# Side-chain changes in a nanobody modelled against a DUF1330 domain-containing protein

Target, a DUF1330 domain-containing protein from Actinomycetota: MAAYLVGIQTIVDSDALNRYIKAALPSMSEFGAKPLAVDLHAEVLEGTQKPPGSRVVIVEFESKEKLLAWYNSDGYQIAMRERVGALDGFALIADGLPT

Starting nanobody (VHH): EVQLQASGGGLVQAGGSLRLSCAASGRTLNLFNMAWFRQAPGKEREFVTAIDWYRGSTSYTDSVKGRFTISRDNAKNTVYLEMNSLKPEDTAVYYCATISVFTELYGASVADVDYWGQGTQVTVSS

Structure prediction before any mutation:
Amino acid sequence: MAAYLVGIQTIVDSDALNRYIKAALPSMSEFGAKPLAVDLHAEVLEGTQKPPGSRVVIVEFESKEKLLAWYNSDGYQIAMRERVGALDGFALIADGLPT
Amino acid sequence: EVQLQASGGGLVQAGGSLRLSCAASGRTLNLFNMAWFRQAPGKEREFVTAIDWYRGSTSYTDSVKGRFTISRDNAKNTVYLEMNSLKPEDTAVYYCATISVFTELYGASVADVDYWGQGTQVTVSS
């Protein structure tokens, strides 16, 4: 069953974000990350609460185990050093439906 | 690792046309959009155009708008640059490049590039 990393964020430091992305790409490739959406100007369709940002990223992994293995990998954790101060908001995991 | 093979450069008279191509290979190409940069003699490498691999949307530097067209062939993992109405100012080494899908394509710079191809020379004589 697939799992989805969902980021809803604001860019705080675009140079730091660029360094983070460059450093993270090898581990994303190694663990089979498949980007499904990258929208820098996501629109609120309804509701009165504002999301923490308009940068929405959706990445598919083949399983939650694989997603967590990537997140905890040495390669990704090194890349996390570059993310400090780059983004505000959150990232969460959503389980896919059984197929 | 992504490997990029650019081709199609040459010598052409002003007002002429050329078509460049860039074939991409390697693991996990789905993380990248494609771009063209160029470097004129004595100048820094500069952004020319990029294409969003999935949406097909394009971005161009102002000096080439209306004259250059980027396109893609997803089946061949190849992007093309159709260059029309060429000017001596377009003389440069042209580089194919990848930019991560997580990076904004508008206003892309050298710092945004993840992998570079070898350059191909374009020379426009007056």

The site on the target spans helical residues (Asp15, Asn18, Ile21, Lys22, Leu25, Met28, Ser29), strand residues (Lys34, Pro35, Val38, Arg55, Val57, Val59) and the loop residues Ala33 and Leu40. Numbering is sequential along each chain and follows no antibody scheme.

All structures and binding effects described here are computed predictions, not measurements. Each round makes several changes to the parent sequence, the best design so far, and is compared with it. Changes are always in the nanobody, and target residues are identified as such.

## Contacts around target Pro35 and Val38

Round 1 makes p.Leu31Ser + p.Arg55Ser + p.Val101Phe + p.Glu104Phe. Leu31 in CDR1 rests against target Leu25, Ser29 and Pro35, and Arg55 in CDR2 hydrogen-bonds to the target Val38 backbone. In CDR3, Val101 touches target Pro35 and Glu104 touches target Leu40. Predicted affinity decreases sharply, and the complex cannot be modelled reliably. The serines may leave gaps while the phenylalanines crowd the interface.

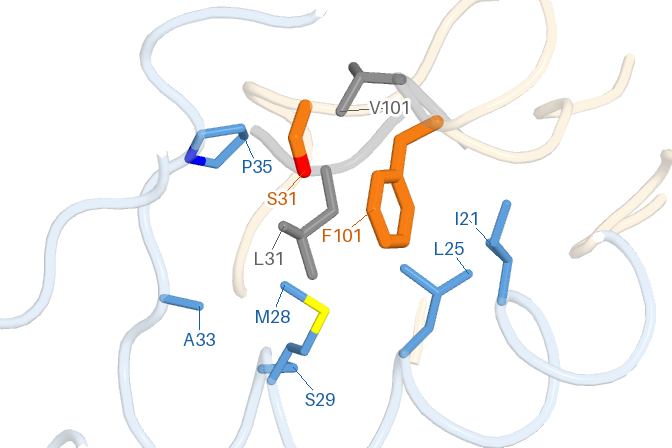
p.Leu31Ser and p.Val101Phe overlaid on the parent pose near target Leu25 and Pro35, with old side chains gray, new ones orange and target residues blue. In every panel, a dashed line is a polar contact in that particular model; only those that persist from model to model count as bonds in the text.

Round 2 combines p.Phe32Tyr + p.Arg55Lys + p.Glu104Asp, at residues that meet target Leu25, the Val38 backbone and Leu40, respectively. Predicted binding is essentially unchanged, and the parent stays. Tyr32 and Asp104 keep their partners, while Lys55 only grazes target Val38. Each change preserves a ring or a charge, which probably explains the tolerance.

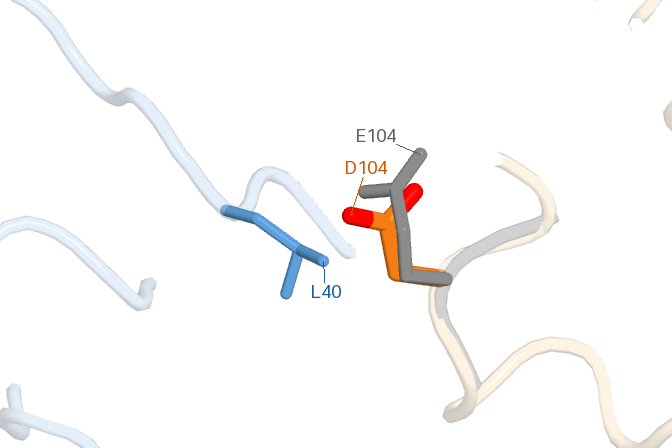
p.Glu104Asp beside target Leu40.

## CDR3, CDR1 and the helical face

Round 3 introduces p.Ser100Asn + p.Phe102Lys + p.Asp114Asn in CDR3. Ser100 and Asp114 touch target Leu25, and Asp114 forms a salt bridge with target Lys22. Phe102 sits among target Ile21, Leu25, Met28, Pro35, Val38, Val57 and Val59, its backbone hydrogen-bonded to target Arg55. The variant ranks far worse and has no dependable pose. Burying a charge in that hydrophobic pocket is probably costly, as may be losing the salt bridge.

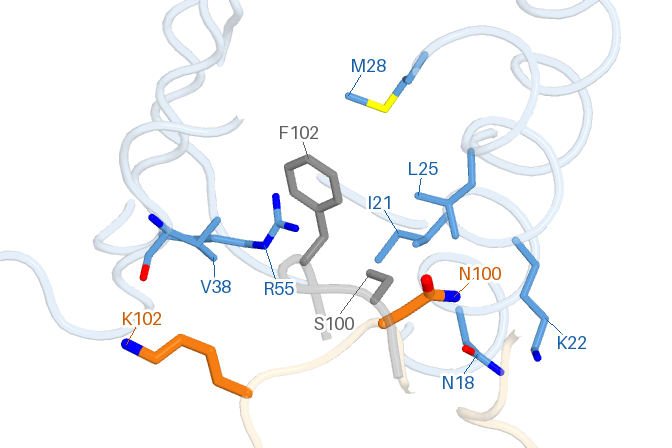
p.Phe102Lys and p.Ser100Asn on the parent pose, near target Ile21, Leu25 and Met28.

In round 4, p.Ser100Tyr + p.Glu104Arg + p.Val113Arg + p.Asp114Ile replaces residues touching target Leu25, Leu40 and Lys22, the last of which Val113 hydrogen-bonds through its backbone. The design scores far below the parent, with its placement uncertain. Removing two acids and adding two arginines plausibly disfavors a site bearing target Lys22 and Arg55.

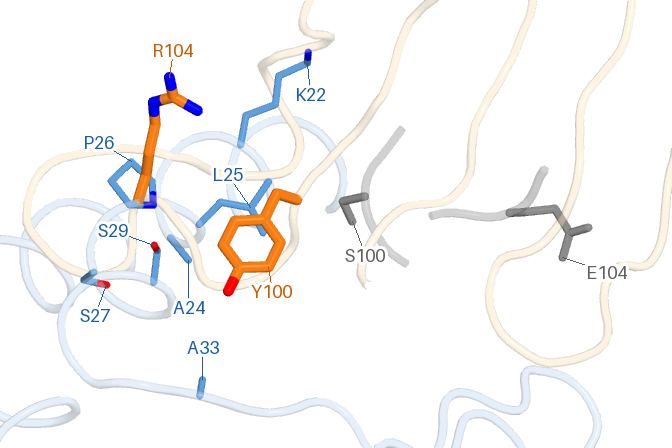
p.Ser100Tyr and p.Glu104Arg on the parent pose, with target Lys22, Leu25 and Ser29.

Round 5 tests p.Thr28Ser + p.Arg55Asp + p.Val101Trp + p.Asp114Tyr. Thr28 in CDR1 hydrogen-bonds to target Ser29, and the others contact target Val38, Pro35 and the Lys22–Leu25 pair, respectively. Predicted binding is greatly reduced, and no credible complex emerges. Tryptophan may be too large beside target Pro35, and neither Asp55 nor Tyr114 retains the original charge.

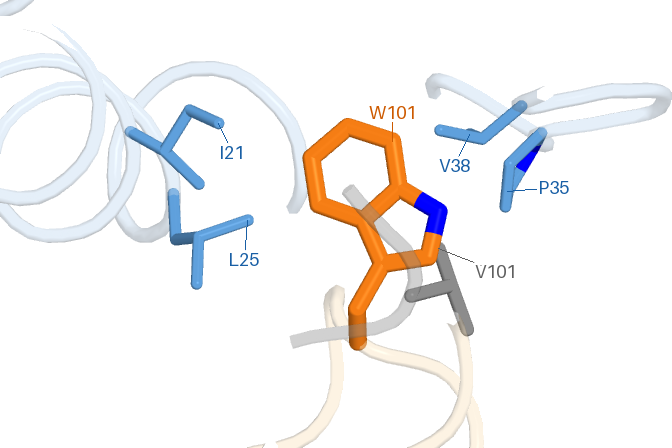
p.Val101Trp with target Ile21, Leu25, Pro35 and Val38.

Round 6 applies p.Arg27Tyr + p.Asn30Gly + p.Glu104Arg + p.Asp112Lys. Glu104 lies against target Leu40. The rest make only marginal contact: Arg27 with target Ser29, Asn30 with target Ala33 to Pro35, and Asp112 with target Asn18 and Lys22. The variant is predicted to bind far worse and finds no reliable orientation. Charge reversal in CDR3 is again a possible cause, although glycine could also loosen CDR1.

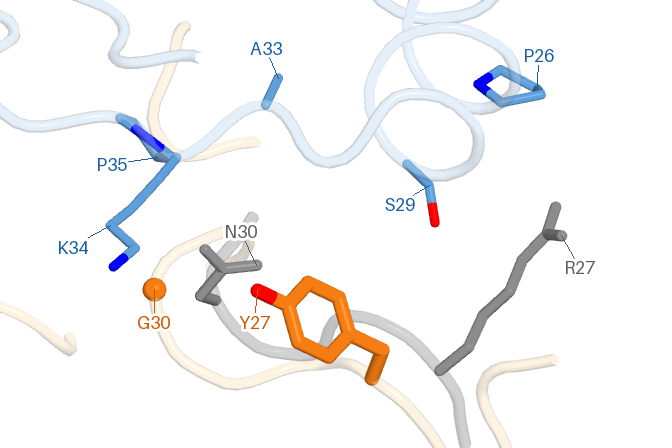
p.Arg27Tyr and p.Asn30Gly on the parent pose, near target Ser29, Ala33 and Pro35.

In round 7, p.Arg27Lys + p.Phe102Ile + p.Asp114Leu alters a slight contact with target Ser29, the pocket residue and the partner of target Lys22. Predicted affinity decreases steeply, leaving the pose unresolved. Isoleucine is hydrophobic but may fill the pocket less well than a flat ring, and leucine cannot form a salt bridge.

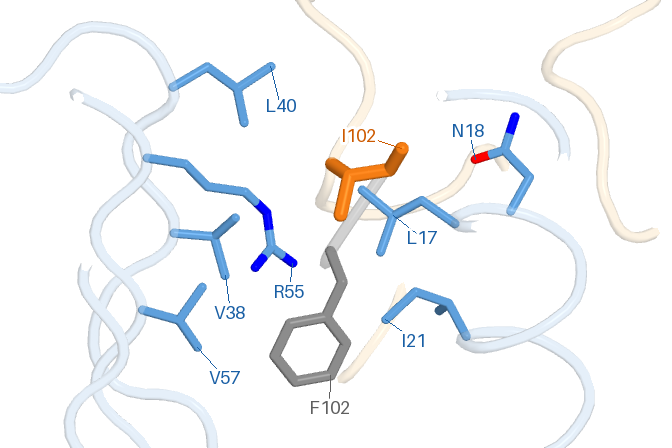
p.Phe102Ile with target Ile21, Val38, Arg55 and Val57.

## The regions around target Asn18, Lys22 and Ser29

Round 8 makes p.Thr28Ser + p.Thr103Met + p.Ser109Lys. Thr28 hydrogen-bonds to target Ser29. In CDR3, Thr103 just reaches target Asn18 and Ile21, and Ser109 has no consistent partner. This design ranks better and becomes the parent sequence. Ser28 keeps the hydrogen bond, Lys109 remains unengaged, and Met103 lies against target Leu17, Asn18 and Ile21. Methionine's longer nonpolar chain is a plausible source of the gain, though it is not tested alone.

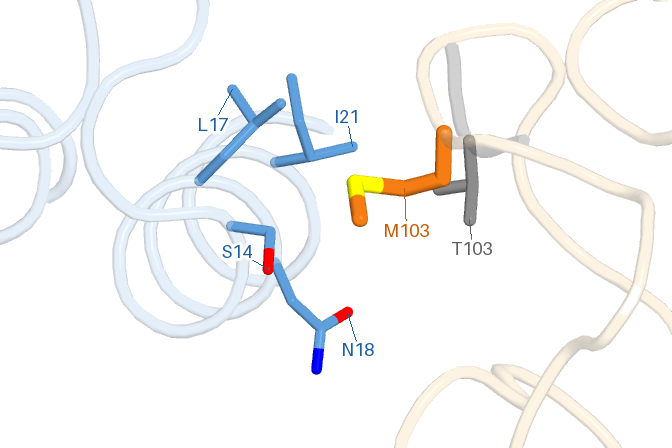
p.Thr103Met with target Ser14, Leu17, Asn18 and Ile21.

Round 9 brings p.Phe102Leu + p.Glu104Leu + p.Val113Pro + p.Asp114Pro, affecting the pocket, the contact with target Leu40 and both bonds to target Lys22. It scores far below the new parent and yields no trustworthy model. Leucine may underfill the pocket, while consecutive prolines probably distort the loop and remove the acid facing target Lys22.

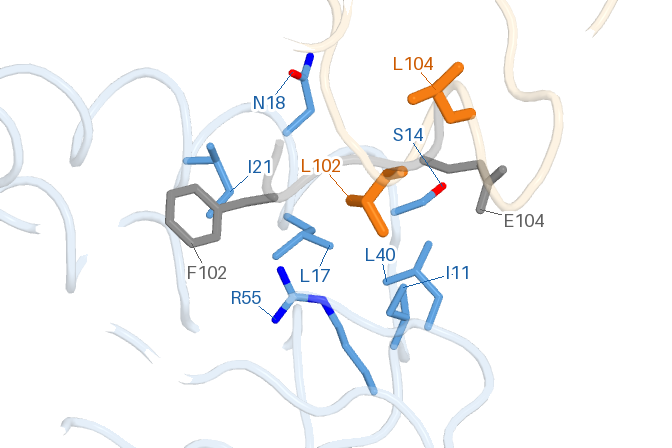
p.Phe102Leu and p.Glu104Leu on the parent pose, near target Ile21, Leu40 and Arg55.

Round 10 combines p.Ser28Pro + p.Asn30Asp + p.Arg55Asp + p.Asp114Tyr. Ser28 hydrogen-bonds to target Ser29, Asn30 skirts target Ala33 to Pro35, Arg55 bonds to the target Val38 backbone, and Asp114 pairs with target Lys22. Predicted binding is much reduced. Pro28 touches target Ser29 without a hydrogen bond, Asp30 grazes target Pro35, Asp55 disengages, and Tyr114 leans on target Lys22 and Leu25. The added packing apparently cannot replace the lost polar interactions.

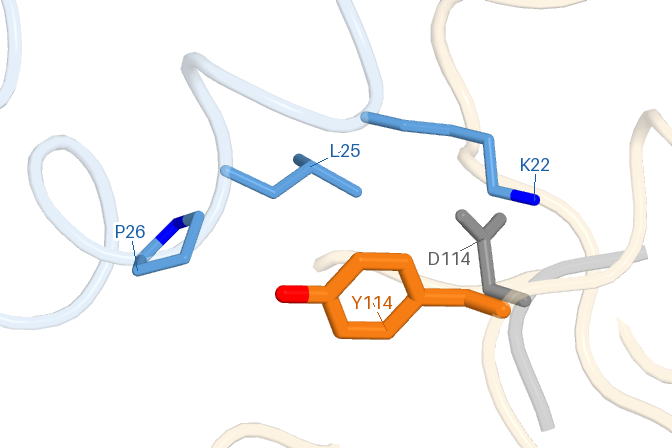
p.Asp114Tyr with target Lys22, Leu25 and Pro26.

In round 11, p.Tyr54Trp + p.Arg55Lys + p.Ser100Ala changes a CDR2 residue with no regular target contact, the partner of the target Val38 backbone, and a neighbor of target Leu25. Predicted affinity increases, and all three changes are carried forward. Trp54 stays clear of the target, Lys55 brushes target Val38, and Ala100 still touches target Leu25. Phe102 loses contact with that leucine, and Ala111 loses a backbone hydrogen bond to target Lys22. Alanine may suit its nonpolar neighbor better than serine, but the contacts do not explain the gain.

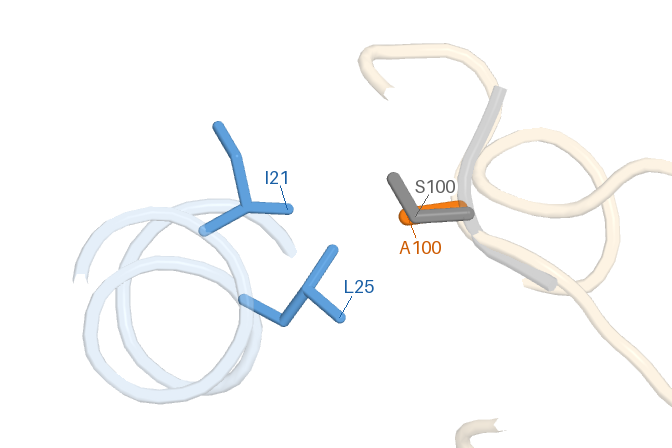
p.Ser100Ala with target Ile21 and Leu25.

Round 12 tests p.Ser28Tyr + p.Ala111Val + p.Val113Tyr + p.Asp114Glu. Ser28 hydrogen-bonds to target Ser29, the backbones of Ala111 and Val113 bond to target Asn18 and Lys22, and Asp114 makes its salt bridge. The variant ranks worse and is set aside. All these bonds disappear: Tyr28 rests on target Pro26 and Ser29, Val111 skims target Lys22, Tyr113 disengages, and Glu114 merely touches that lysine. Asp112 also comes close to the like-charged target Asp15, suggesting that the larger side chains displace the loop.

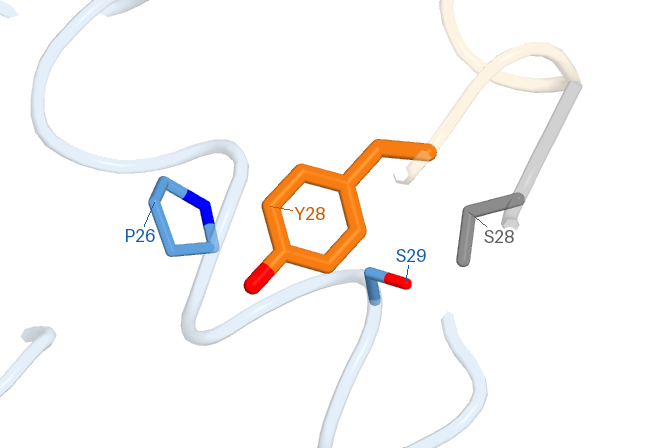
p.Ser28Tyr with target Pro26 and Ser29.

Round 13 introduces p.Phe32Tyr + p.Glu104Asp + p.Tyr106Asn + p.Ala111Glu. Phe32 touches target Leu25, Glu104 touches target Leu40, Tyr106 has no stable partner, and the Ala111 backbone bonds to target Asn18. Predicted binding is improved, making this the parent sequence.

Tyr32 and Asp104 keep their contacts, Asn106 stays free, and the Glu111 backbone bonds to target Lys22. Lys109 now forms a salt bridge with target Asp15, Asp112 hydrogen-bonds to target Asn18, and Phe102 regains target Leu25. In exchange, Ser28 packs less against target Ser29, Asn30 loses a hydrogen bond to the target Ala33 backbone, and Met103 leaves target Leu17. The first two changes belonged to the neutral round 2, so the gain may come from positions 106 and 111 resettling CDR3, though neither is isolated.

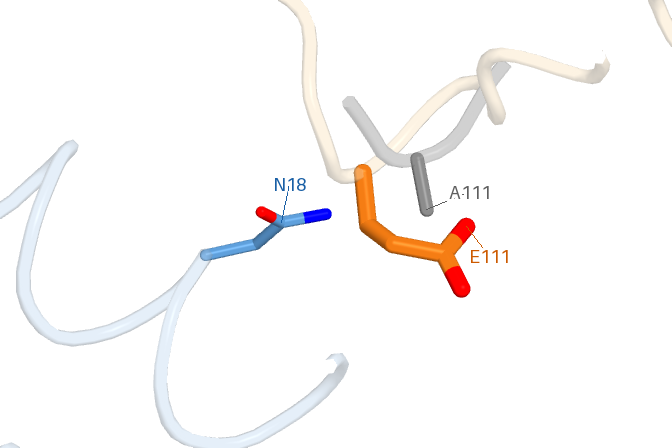
p.Ala111Glu beside target Asn18.

## The pocket and its rim

Round 14 applies p.Val101Gln + p.Asp112Glu + p.Val113Arg to residues contacting target Pro35, Asn18 and Lys22, respectively. The design scores far below its parent, and its docking is unreliable. Glutamine puts a polar group on a nonpolar contact, glutamate may overreach target Asn18, and arginine may repel target Lys22.

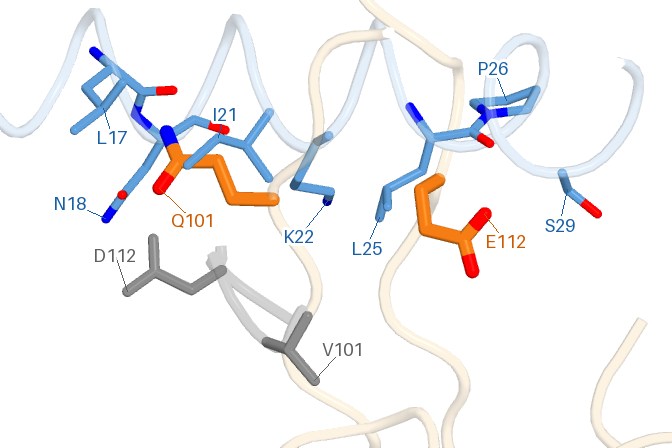
p.Asp112Glu and p.Val101Gln on the parent pose, with target Asn18, Lys22 and Leu25.

Round 15 makes p.Val101Leu + p.Asp104Met + p.Glu111Tyr, where the parent touches target Pro35 and Leu40 and bonds through its backbone to target Lys22. Predicted affinity decreases greatly, with no well-defined complex. The loss of two acids may matter, or position 101 may lack room even for leucine.

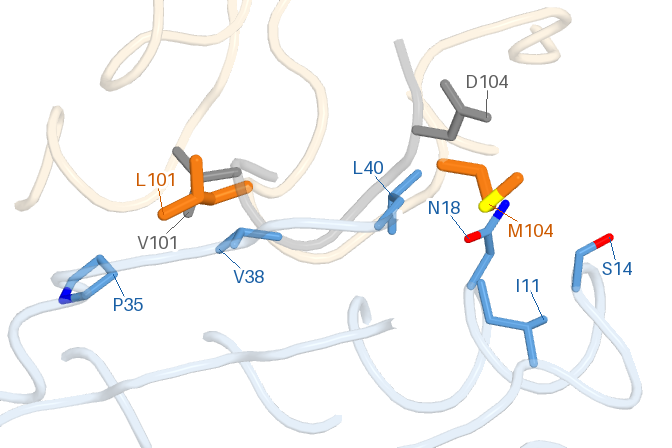
p.Asp104Met and p.Val101Leu with target Pro35, Val38 and Leu40.

In round 16, p.Tyr32Phe + p.Phe102Tyr + p.Asp112Glu alters the ring against target Leu25, the ring in the pocket and the hydrogen-bond partner of target Asn18. Although each change is conservative, the variant ranks far worse and cannot be placed with confidence. Earlier parents carry Phe32, so suspicion falls on a hydroxyl buried at 102 or the longer acid at 112.

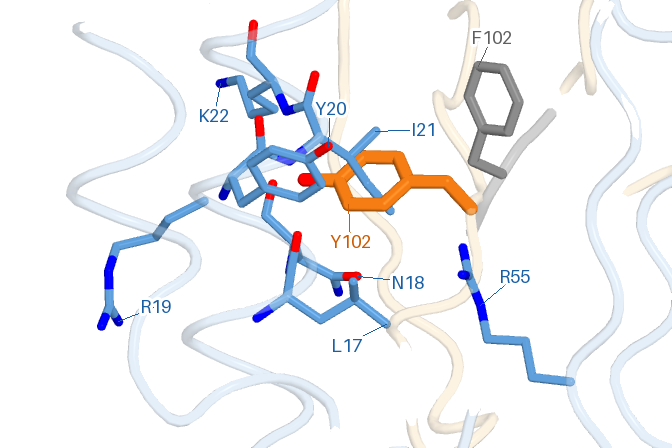
p.Phe102Tyr on the parent pose, near target Asn18, Ile21 and Arg55.

Round 17 combines p.Arg27Lys + p.Phe102Lys + p.Asp114Ser. Here Arg27 has no persistent contact, Phe102 fills the pocket, and Asp114 lies against target Lys22. Predicted binding is severely reduced, again without a usable pose. As in round 3, lysine in a hydrophobic pocket is the likeliest cause.

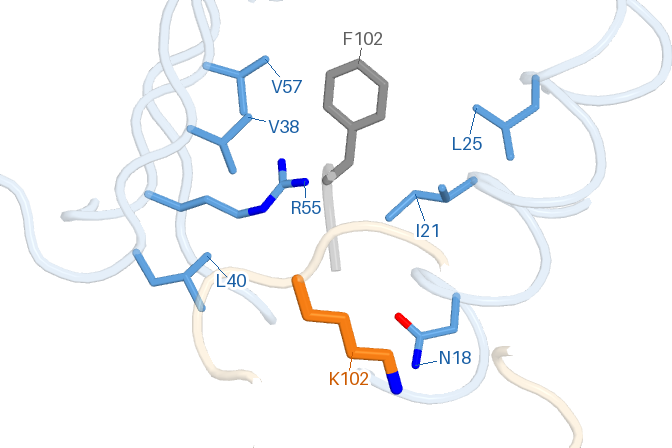
p.Phe102Lys on the parent pose, with target Ile21, Leu25, Val38 and Val57.

Round 18 tests p.Leu31Trp + p.Asp104Tyr + p.Val113Trp. Leu31 touches target Leu25, Ser29 and Pro35, Asp104 touches target Leu40, and the Val113 backbone bonds to target Lys22. The variant is predicted to bind far worse. Trp31 lies on target Ala33 and Pro35, and Trp113 scarcely reaches target Lys22. Tyr104 extends to target Ile11 and Ser14 and bonds through its backbone to target Asn18. Lys55 trades its bond to target Val38 for a salt bridge with target Asp39, while Ser28 and Tyr32 lose their interactions with target Ser29 and Leu25. The bulky rings seem to gain contacts by shifting the nanobody out of its better fit.

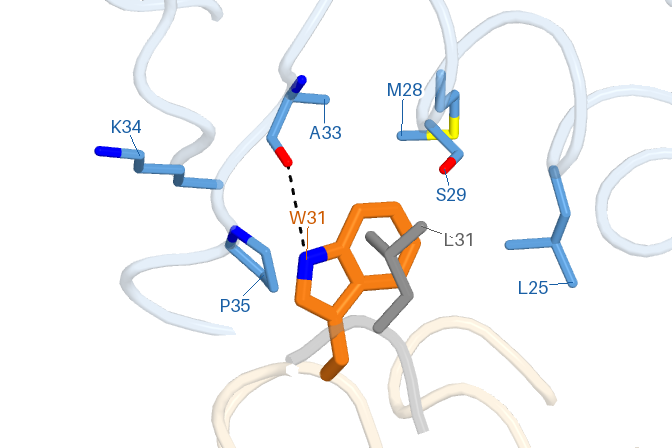
p.Leu31Trp with target Leu25, Ser29, Ala33 and Pro35.

## The interface as a whole

The best design is that of round 13, which also carries the changes from rounds 8 and 11. It ranks far better than the starting nanobody, and its interface is predicted with confidence.

Final sequence: EVQLQASGGGLVQAGGSLRLSCAASGRSLNLYNMAWFRQAPGKEREFVTAIDWWKGSTSYTDSVKGRFTISRDNAKNTVYLEMNSLKPEDTAVYYCATIAVFMDLNGAKVEDVDYWGQGTQVTVSS

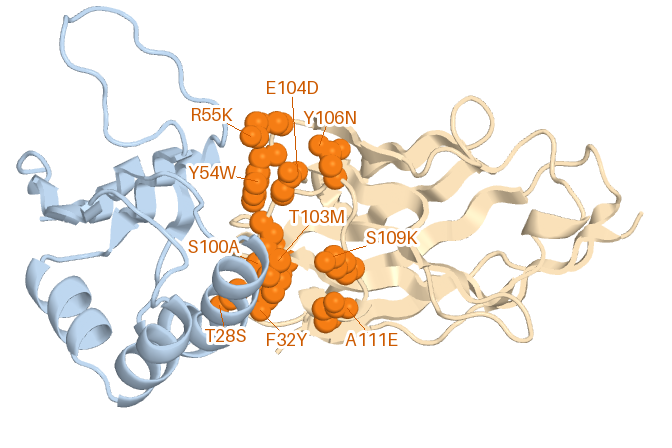
The final complex, with the target pale blue, the nanobody pale orange and side chains that differ from the start as orange spheres.

Because changes always come in groups, preferences at single positions are inferences. The predictions favor Phe102 in the target's hydrophobic pocket, since every variant with lysine, isoleucine, leucine or tyrosine there ranks far worse. Around it they favor Leu31 and Val101 against target Pro35, an aromatic ring at 32 and a small residue at 100 against target Leu25, and Met103 beside target Ile21.

At the edges, they favor a hydroxyl at 28 for target Ser29, lysine or arginine at 55 for the target Val38 backbone, and an acid at 104. Along the helix, the preferred arrangement pairs Lys109 with target Asp15 and Asp112 with target Asn18, and sets Glu111, Val113 and Asp114 around target Lys22. The predictions disfavor polar groups in the pocket, added bulk at 31, 100, 101 or 113, and removal or reversal of the CDR3 acids.